# An antibody Fv against an AMIN-like domain protein from Actinokineospora

The target, an AMIN-like domain-containing (lipo)protein from Actinokineospora: MTTLTALTAIRVGRHETFDRVVLDFTGPVPQVAHEFTDELISDPSGEIEWLTGSEFIQLTLQPAAAHDDAGNPTFPGPRKFRTRELANVQAVVVDGDFEGVLSVGLGLRVRTSVKVFDLASPNRLVIDVAH

The starting Fv, numbered sequentially along each chain: VH: QVQLVQSGAEVKKPGASVKVSCKASGYTFTEFRISWVRQAPGQGLEWMGVIRHDGDTEYAQKLQGRVTMTTDTSTSTAYMELRSLRSDDTAVYYCARNFKHYLDVWGQGTTVTVSS VL: DIQMTQSPSSLSASVGDRVTITCRASEDIRIRLSWYQQKPGKAPKLLIYAAKLRQTGVPSRFSGSGSGTDFTLTISSLQPEDFATYYCQQSRKPSTFGQGTKLEIK

Predicted complex (target, then binder):
């Protein structure tokens, strides 16, 4: 039984050796793929998405959305925002929300190691980016 | 329901041109690019190029100069024209919708036969 | 152009077998690799994109892995409907397909 989960929040926290970005979901945490890239790409057009940063992580999440069945946003924050409290992650963008595919970009000061894992209670995806 | 429906089979002589249509339905046509892929009998898939609704295109280098891709947004239709046909252009021609760079929905294919 | 090389070109297997098909790129394509299934007389069908994400409606027995230049499609328990030809495709640069792998019933 496939359930379309919805993004409800993007939370950030600075830790001693890494920055943490957390994506909260209404239901099951989606499959995720990520890549380091020189440029972020908007869905579905494939056009370059401009974001603060020297290096970027493109996340692709499926099945997921950032809107409900009526089309109303479930994520109340801005599509693009700065993360001034973090050491390496400089900005976040939701660069795709289309047909059950959710795309999120991270702008970094420098390319470092990244760890991606999910947690429950609440359902959330965690992205830890080393300083 | 997302669909791509292509025009019917074509028989052409060497030196002629062929124009295949691909009508999209079930989604907002201008939000996605359309790729064209062909497959010669018994062979693998060959990417031909991609077009965006505003006319922005990228063609496979092998076909540059012989292929033209266009769209008509009022009918949600993409077109692929291949000129100066040769016998080795005999193939099934597919259109496919790009989600980013991936081909998530395909047309049924159009057989083009080039013979003297 | 980035060359995509699939192995093997063909294989025979029985229902219930675990099957592995590989794809190698001539240069780094990050995770910009997709897998397609094609049955005779039919259009290809997207199975896996971004190296490991299953397309909607694709059974969980299909899985993808890899990054950089080496990629794998695995079918964990082969079903009768899985006998087909499989293609990989890179999408980092102008797109190219692997030559295909024909999976036949033994």
């Amino acid at each position: 039984m496939t359930t379309l989960t919805a993004l409800t929040a993007i939370r950030v926290g600075r830790h001693e050796t890494f920055d943490r970005v957390v994506l909260d979901f209404t239901g099951p945490v989606p499959q995720v793929a990520h890549e380091f890239t020189d440029e972020l790409i908007s869905d579905p057009s494939g056009e370059i998405e401009w974001l603060t940063g020297s290096e970027f992580i493109q996340l692709t999440l499926q099945p997921a959305a950032a809107h409900d069945d009526a089309g109303n946003p479930t994520f109340p924050g801005p599509r693009k925002f700065r993360t001034r409290e973090l050491a390496n992650v400089q900005a976040v963008v939701v660069d795709g929300d289309f047909e059950g595919v959710l795309s999120v970009g991270l702008g970094l000061r420098v390319r470092t190691s990244v760890k991606v894992f999910d947690l429950a209670s609440p359902n959330r995806l965690v992205i830890d980016v080393a300083h | 329901q997302v669909q791509l429906v292509q025009s019917g089979a074509e028989v052409k002589k060497p030196g002629a041109s062929v124009k295949v249509s691909c009508k999209a339905s079930g989604y907002t046509f201008t939000e996605f690019r359309i790729s064209w892929v062909r497959q010669a009998p018994g062979q693998g898939l060959e990417w031909m190029g991609v077009i965006r609704h505003d006319g922005d295109t990228e063609y496979a280098q092998k076909l540059q100069g012989r292929v033209t891709m266009t769209t008509d947004t009022s009918t949600s239709t993409a077109y692929m024209e291949l000129r100066s046909l040769r016998s080795d252009d005999t193939a099934v021609y597919y259109c496919a919708r790009n989600f980013k760079h991936y081909l998530d929905v395909w047309g049924q294919g159009t057989t083009v036969t080039v013979s003297s | 152009d980035i060359q995509m090389t699939q192995s093997p070109s063909s294989l025979s297997a029985s229902v219930g077998d675990r099957v592995t098909i590989t794809c190698r790129a001539s240069e780094d394509i990050r995770i910009r690799l997709s897998w397609y299934q094609q049955k005779p007389g039919k259009a290809p069908k997207l199975l896996i994109y971004a190296a490991k994400l299953r397309q909607t409606g694709v059974p969980s027995r299909f899985s993808g892995s890899g990054s950089g230049t080496d990629f794998t499609l695995t079918i964990s328990s082969l079903q009768p409907e899985d006998f087909a030809t499989y293609y990989c495709q890179q999408s980092r640069k102008p797109s190219t397909f692997g030559q295909g792998t024909k999976l036949e019933i033994k």

All structures and outcomes here come from computational prediction rather than from experiment.

## CDR-H3 and CDR-L1

The first candidate carries heavy-chain H101V, and the modelled interaction gets stronger. Neither histidine nor valine keeps a steady contact with the target at this CDR-H3 position, so the contacts do not explain the gain. A β-branched residue might help shape the loop, whose neighbouring residues do reach the target, but that is conjecture. This candidate becomes the running best.

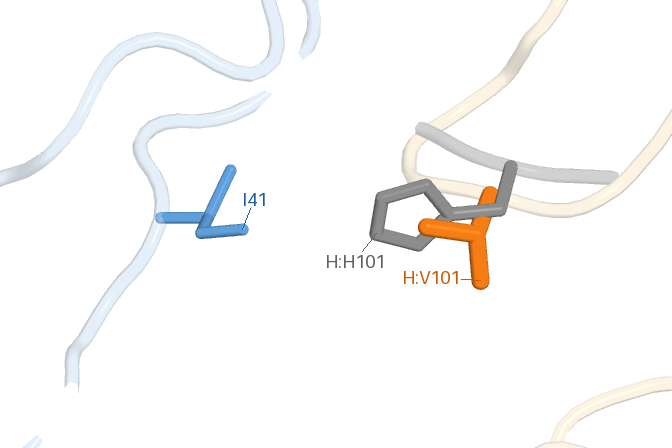
Heavy-chain H101V with target I41, showing the old side chain in gray, the new one in orange and the target in blue. Only one of the repeated predictions is pictured each time, with dashes for its possible hydrogen bonds; a bond that most other predictions lack is treated as absent in the text.

With light-chain I31H, predicted binding is much weaker. The isoleucine, in CDR-L1, lies against target strand residues A33, H34 and E35, whereas the histidine variant cannot be placed on the target with confidence. A flat, polar ring is probably a poor replacement for an aliphatic side chain fitted against this strand. The isoleucine stays.

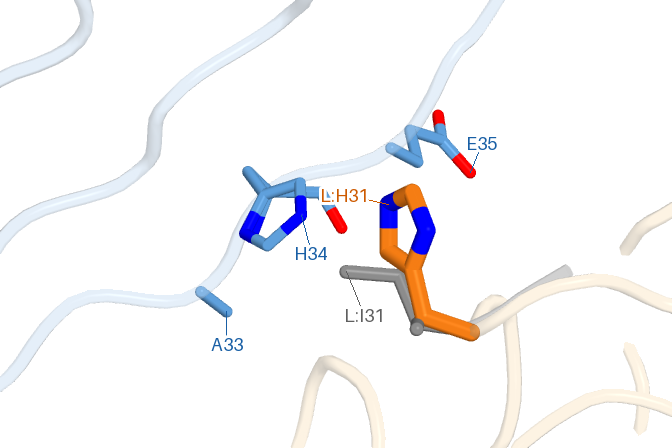
Light-chain I31H with target A33, H34 and E35.

## CDR-H3 at the target's D43–P44 loop

Heavy-chain K100T is predicted to destabilize the complex severely. The lysine rests against target D43, forms a salt bridge with it and hydrogen-bonds to target S103. Threonine has neither the reach nor the charge to do the same, although the variant yields no reliable pose to show what actually goes missing. The substitution is dropped.

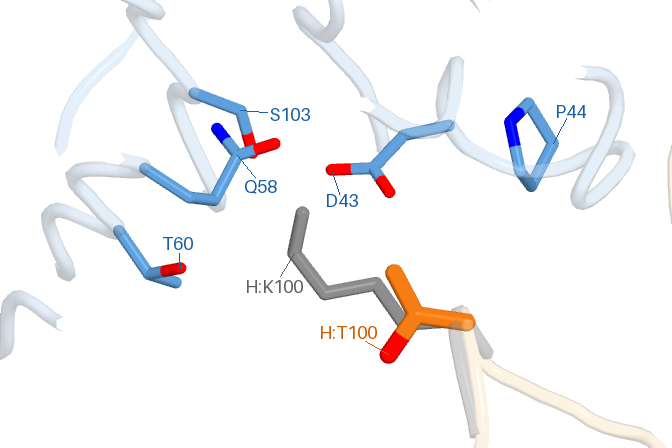
Heavy-chain K100T with target D43, P44 and S103.

At the same position, heavy-chain K100N sends computed binding sharply down. Asparagine can form hydrogen bonds, but it too is short and neutral, and the binding mode is again uncertain. In this background, neither small polar residue stands in for the lysine's interactions with target D43 and S103, so the running best is unchanged.

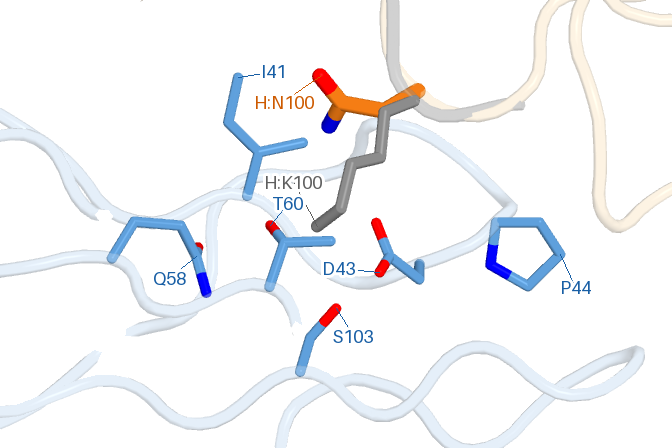
Heavy-chain K100N with target I41, D43, P44 and S103.

One residue earlier, heavy-chain F99V has a strongly negative predicted effect. The phenylalanine sits against target P44, F98 and V101, a nonpolar patch well suited to an aromatic ring. With valine, no convincing complex emerges. Valine is hydrophobic too, but presumably too small to span the patch, and the phenylalanine is retained.

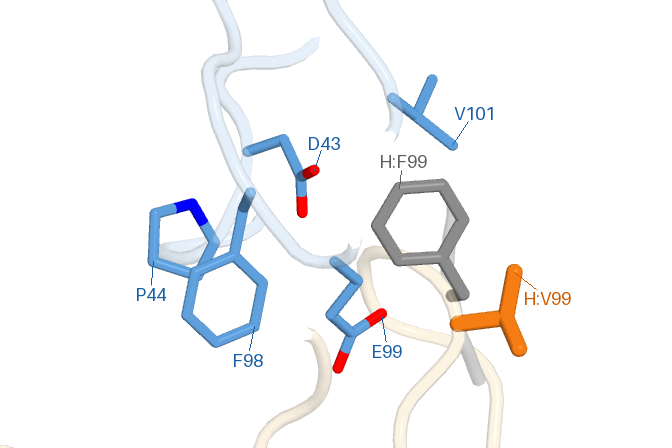
Heavy-chain F99V with target P44, F98 and V101.

## CDR-L2 and CDR-H2

Light-chain K52Q leaves predicted binding essentially unchanged. Lysine and glutamine both hydrogen-bond to the backbone of target V32 and lean on target A33. A backbone partner does not require a charged residue, which may be why a neutral side chain of similar reach serves as well. The running best keeps its lysine.

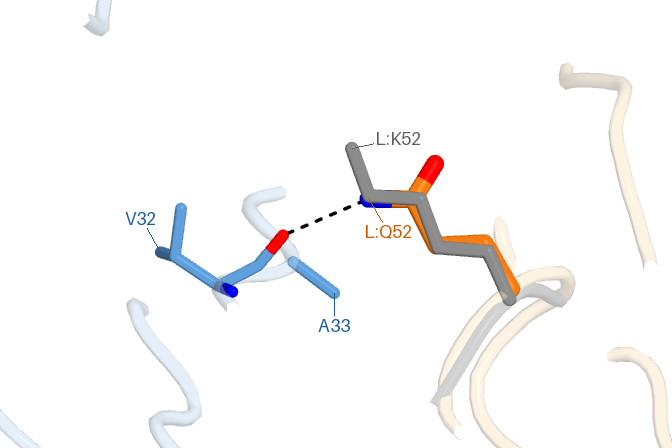
Light-chain K52Q with target V32 and A33.

The next candidate, heavy-chain H53K, is predicted to stabilize the complex. The histidine in CDR-H2 has no lasting contact with the target, while the lysine reaches target S45 and E47. Heavy-chain R33 also gains packing against target G46 and a hydrogen bond to its backbone. A long, positive side chain plausibly suits this acidic loop, though the modelled contact with E47 is packing rather than a salt bridge. The lysine joins heavy-chain V101 in the running best.

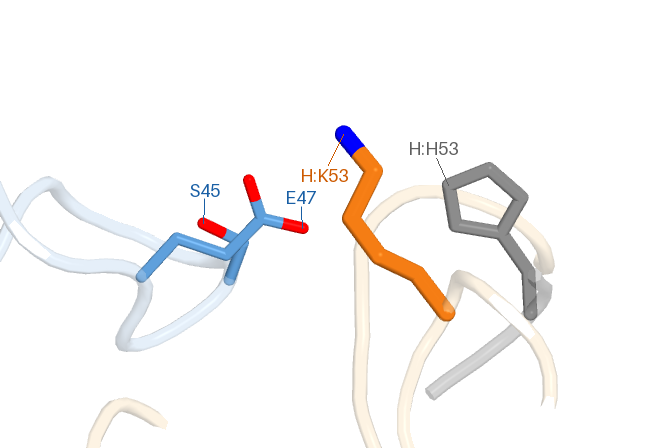
Heavy-chain H53K with target S45 and E47.

## CDR-H1 and CDR-H3 around target P44 and S45

Heavy-chain R33P and K100A arrive together, and the modelled interaction gets much stronger. In CDR-H1, the arginine's hydrogen bonds to the backbone of target S45 and G46, and its packing on G46, give way to a proline resting against S45. In CDR-H3, alanine gives up the lysine's contacts with target D43 and S103 but preserves a main-chain hydrogen bond with target P44. Heavy-chain E31 also loses its backbone hydrogen bond to target S45.

A tally of interactions would not anticipate this gain. Perhaps two compact residues let the target loop settle against the antibody without the cost of ordering two long, flexible side chains. Neither substitution is tested alone, so neither can take the credit. The result does show that the lysine's salt bridge is dispensable in this setting, despite the earlier outcomes with threonine and asparagine. Both substitutions enter the running best.

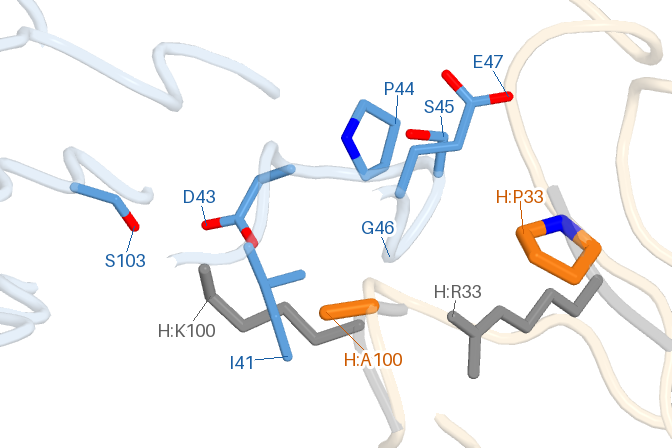
Heavy-chain R33P and K100A with target D43, P44, S45, G46 and S103.

## CDR-L2 on the target's strands

Computed binding falls steeply with light-chain L53V. The leucine touches target Q31, V32, A33 and T60, reaching across two stretches of strand, and the valine variant has no well-defined placement. Valine is one carbon shorter and branches closer to the backbone, so it likely cannot cover the same surface. The leucine remains.

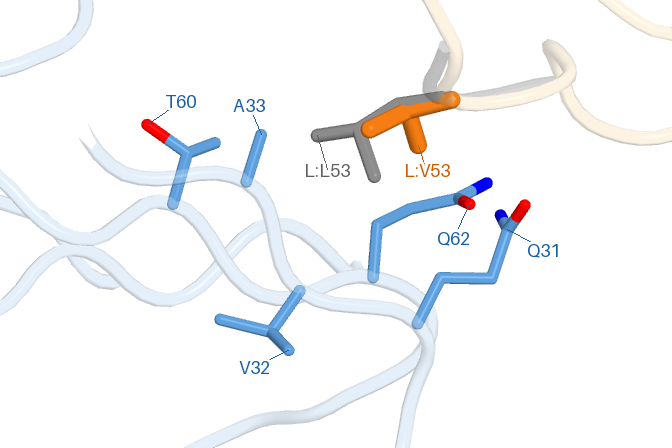
Light-chain L53V with target Q31, V32, A33 and T60.

## The heavy chain from target D43 to V101

Heavy-chain F99V is tried again on the updated running best, and predicted binding is far weaker. Here the phenylalanine contacts target D43 as well as P44, F98 and V101, while valine once more leaves the pose unresolved. Getting the same answer in two backgrounds supports the idea that this patch needs a large side chain. The candidate is set aside.

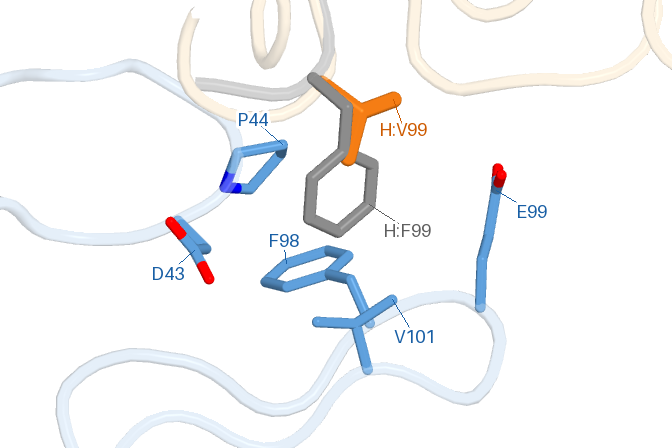
Heavy-chain F99V with target D43, P44, F98 and V101.

For heavy-chain P33M, the predicted effect is large and negative. Proline lies against target S45, and with methionine there is no trustworthy arrangement to inspect. Bulk alone is a doubtful explanation, since arginine occupied this position in earlier designs. The loss of proline's backbone restraint may matter more, and the proline is kept.

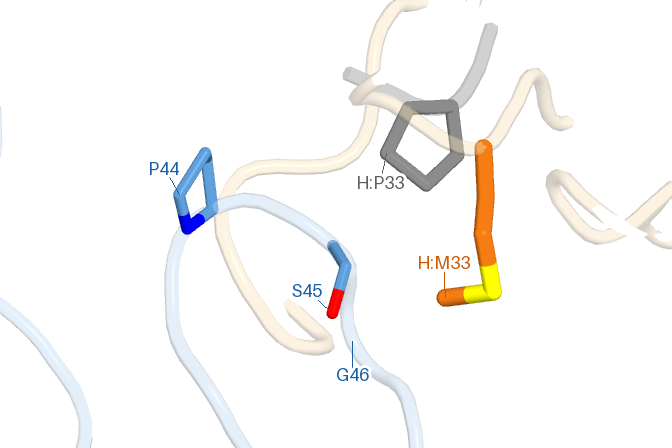
Heavy-chain P33M with target P44, S45 and G46.

Heavy-chain D104S makes no appreciable difference to computed binding. The aspartate, at the base of CDR-H3, sits near the like charge of target E99. Serine removes that pairing without making a steady contact of its own, and heavy-chain F32 gains a contact with E99. The apparent repulsion may cost little because heavy-chain R97 already pairs with that glutamate. The running best stays as it is.

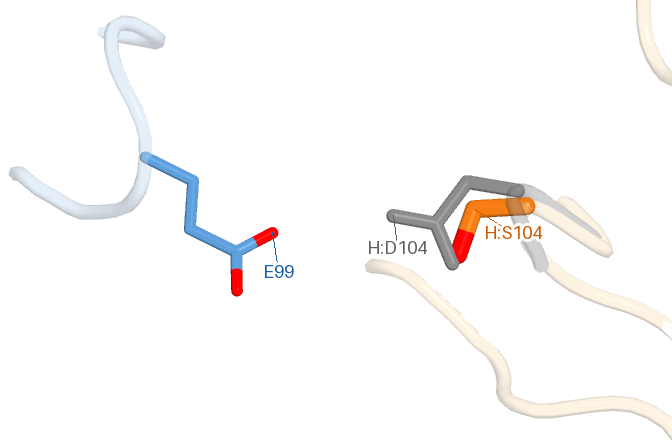
Heavy-chain D104S with target E99.

With heavy-chain F99Y, the modelled interaction gets much weaker. Tyrosine keeps the ring's contacts with target D43, P44, F98 and V101 and adds hydrogen bonds to the backbone of F98 and V101. Across the interface, light-chain R54 loses its backbone hydrogen bond to target Q62. These changes do not readily explain so large a drop. Accommodating the hydroxyl may shift the whole Fv slightly, or burying it may cost more than its hydrogen bonds return. Phenylalanine stays.

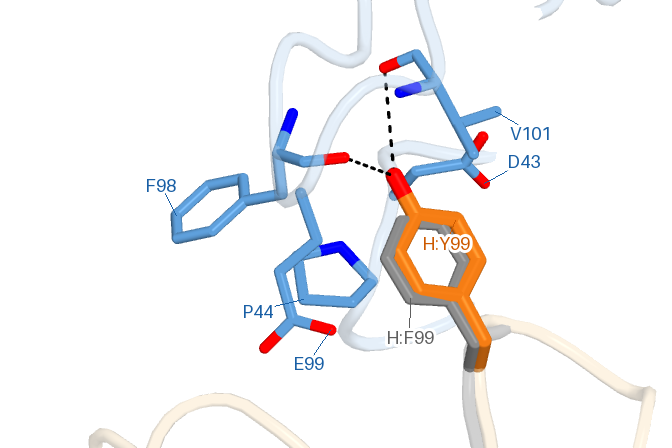
Heavy-chain F99Y with target D43, P44, F98 and V101.

Heavy-chain P33A is predicted to destabilize the complex greatly. In place of proline's contact with target S45, the prediction offers no dependable pose. Since both a smaller and a longer side chain fare poorly, the ring itself probably matters, through its shape or its hold on the CDR-H1 backbone. Alanine is not adopted, though this does not reveal what proline would achieve without heavy-chain A100.

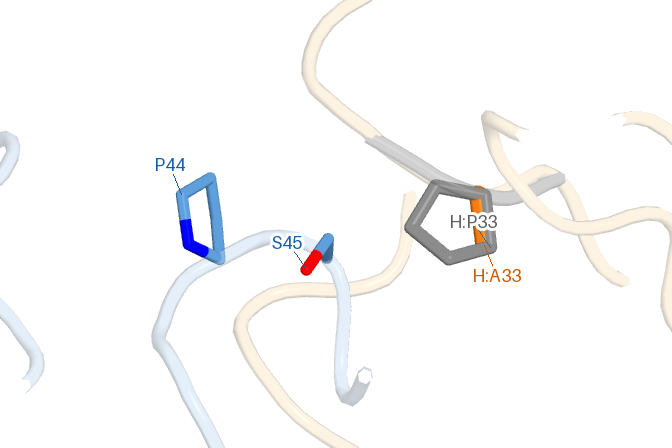
Heavy-chain P33A with target P44 and S45.

Heavy-chain F99E drives computed binding far down. The ring that covers target D43, P44, F98 and V101 is gone, and the complex is no longer confidently modelled. Glutamate would bring a negative charge to a largely nonpolar patch flanked by target D43 and E99, a likely mismatch on both counts. The running best is unchanged.

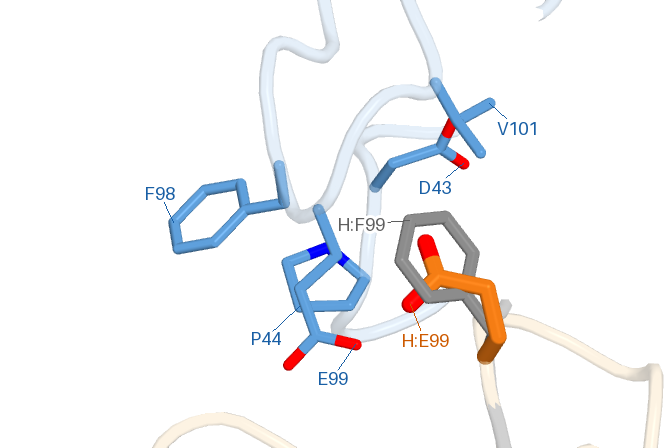
Heavy-chain F99E with target D43, P44, F98, E99 and V101.

## The assembled interface

The best design overall carries heavy-chain R33P, H53K, K100A and H101V, with the light chain unaltered. Its interface is confidently modelled, and its predicted binding is much stronger than that of the starting Fv.

Its sequence: VH: QVQLVQSGAEVKKPGASVKVSCKASGYTFTEFPISWVRQAPGQGLEWMGVIRKDGDTEYAQKLQGRVTMTTDTSTSTAYMELRSLRSDDTAVYYCARNFAVYLDVWGQGTTVTVSS VL: DIQMTQSPSSLSASVGDRVTITCRASEDIRIRLSWYQQKPGKAPKLLIYAAKLRQTGVPSRFSGSGSGTDFTLTISSLQPEDFATYYCQQSRKPSTFGQGTKLEIK

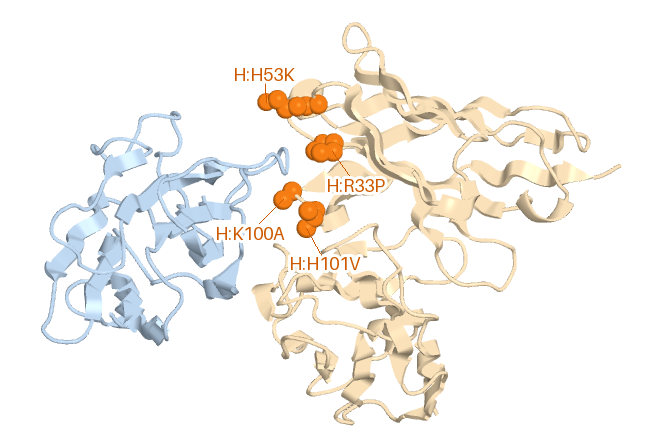
The final complex, with the target in pale blue, the binder in pale orange and the side chains that differ from the start as orange spheres.

## What the predictions favor for this target

On the heavy chain, the predictions favor phenylalanine at position 99 against target P44, F98 and V101, and disfavor a smaller, hydroxylated or acidic replacement. Beside target P44 and S45, they favor heavy-chain P33 and A100 as a pair. Methionine or alanine in place of that proline is best avoided, as are threonine and asparagine at position 100, at least alongside heavy-chain R33. Heavy-chain K53 and V101 each improve predicted binding, although neither holds a steady contact in the final model.

On the light chain, the target's Q31–E35 strand is best met by the aliphatic I31 and L53, where histidine and valine, respectively, are costly. Light-chain position 52 accepts lysine or glutamine as a backbone hydrogen-bond partner. The final model also has salt bridges from light-chain R30 and R32 to target E35 and from heavy-chain R97 to target E99, though none is tested by substitution. Overall, the predictions favor closely fitted nonpolar side chains, and they do not reliably reward an extra hydrogen bond or the removal of a like charge.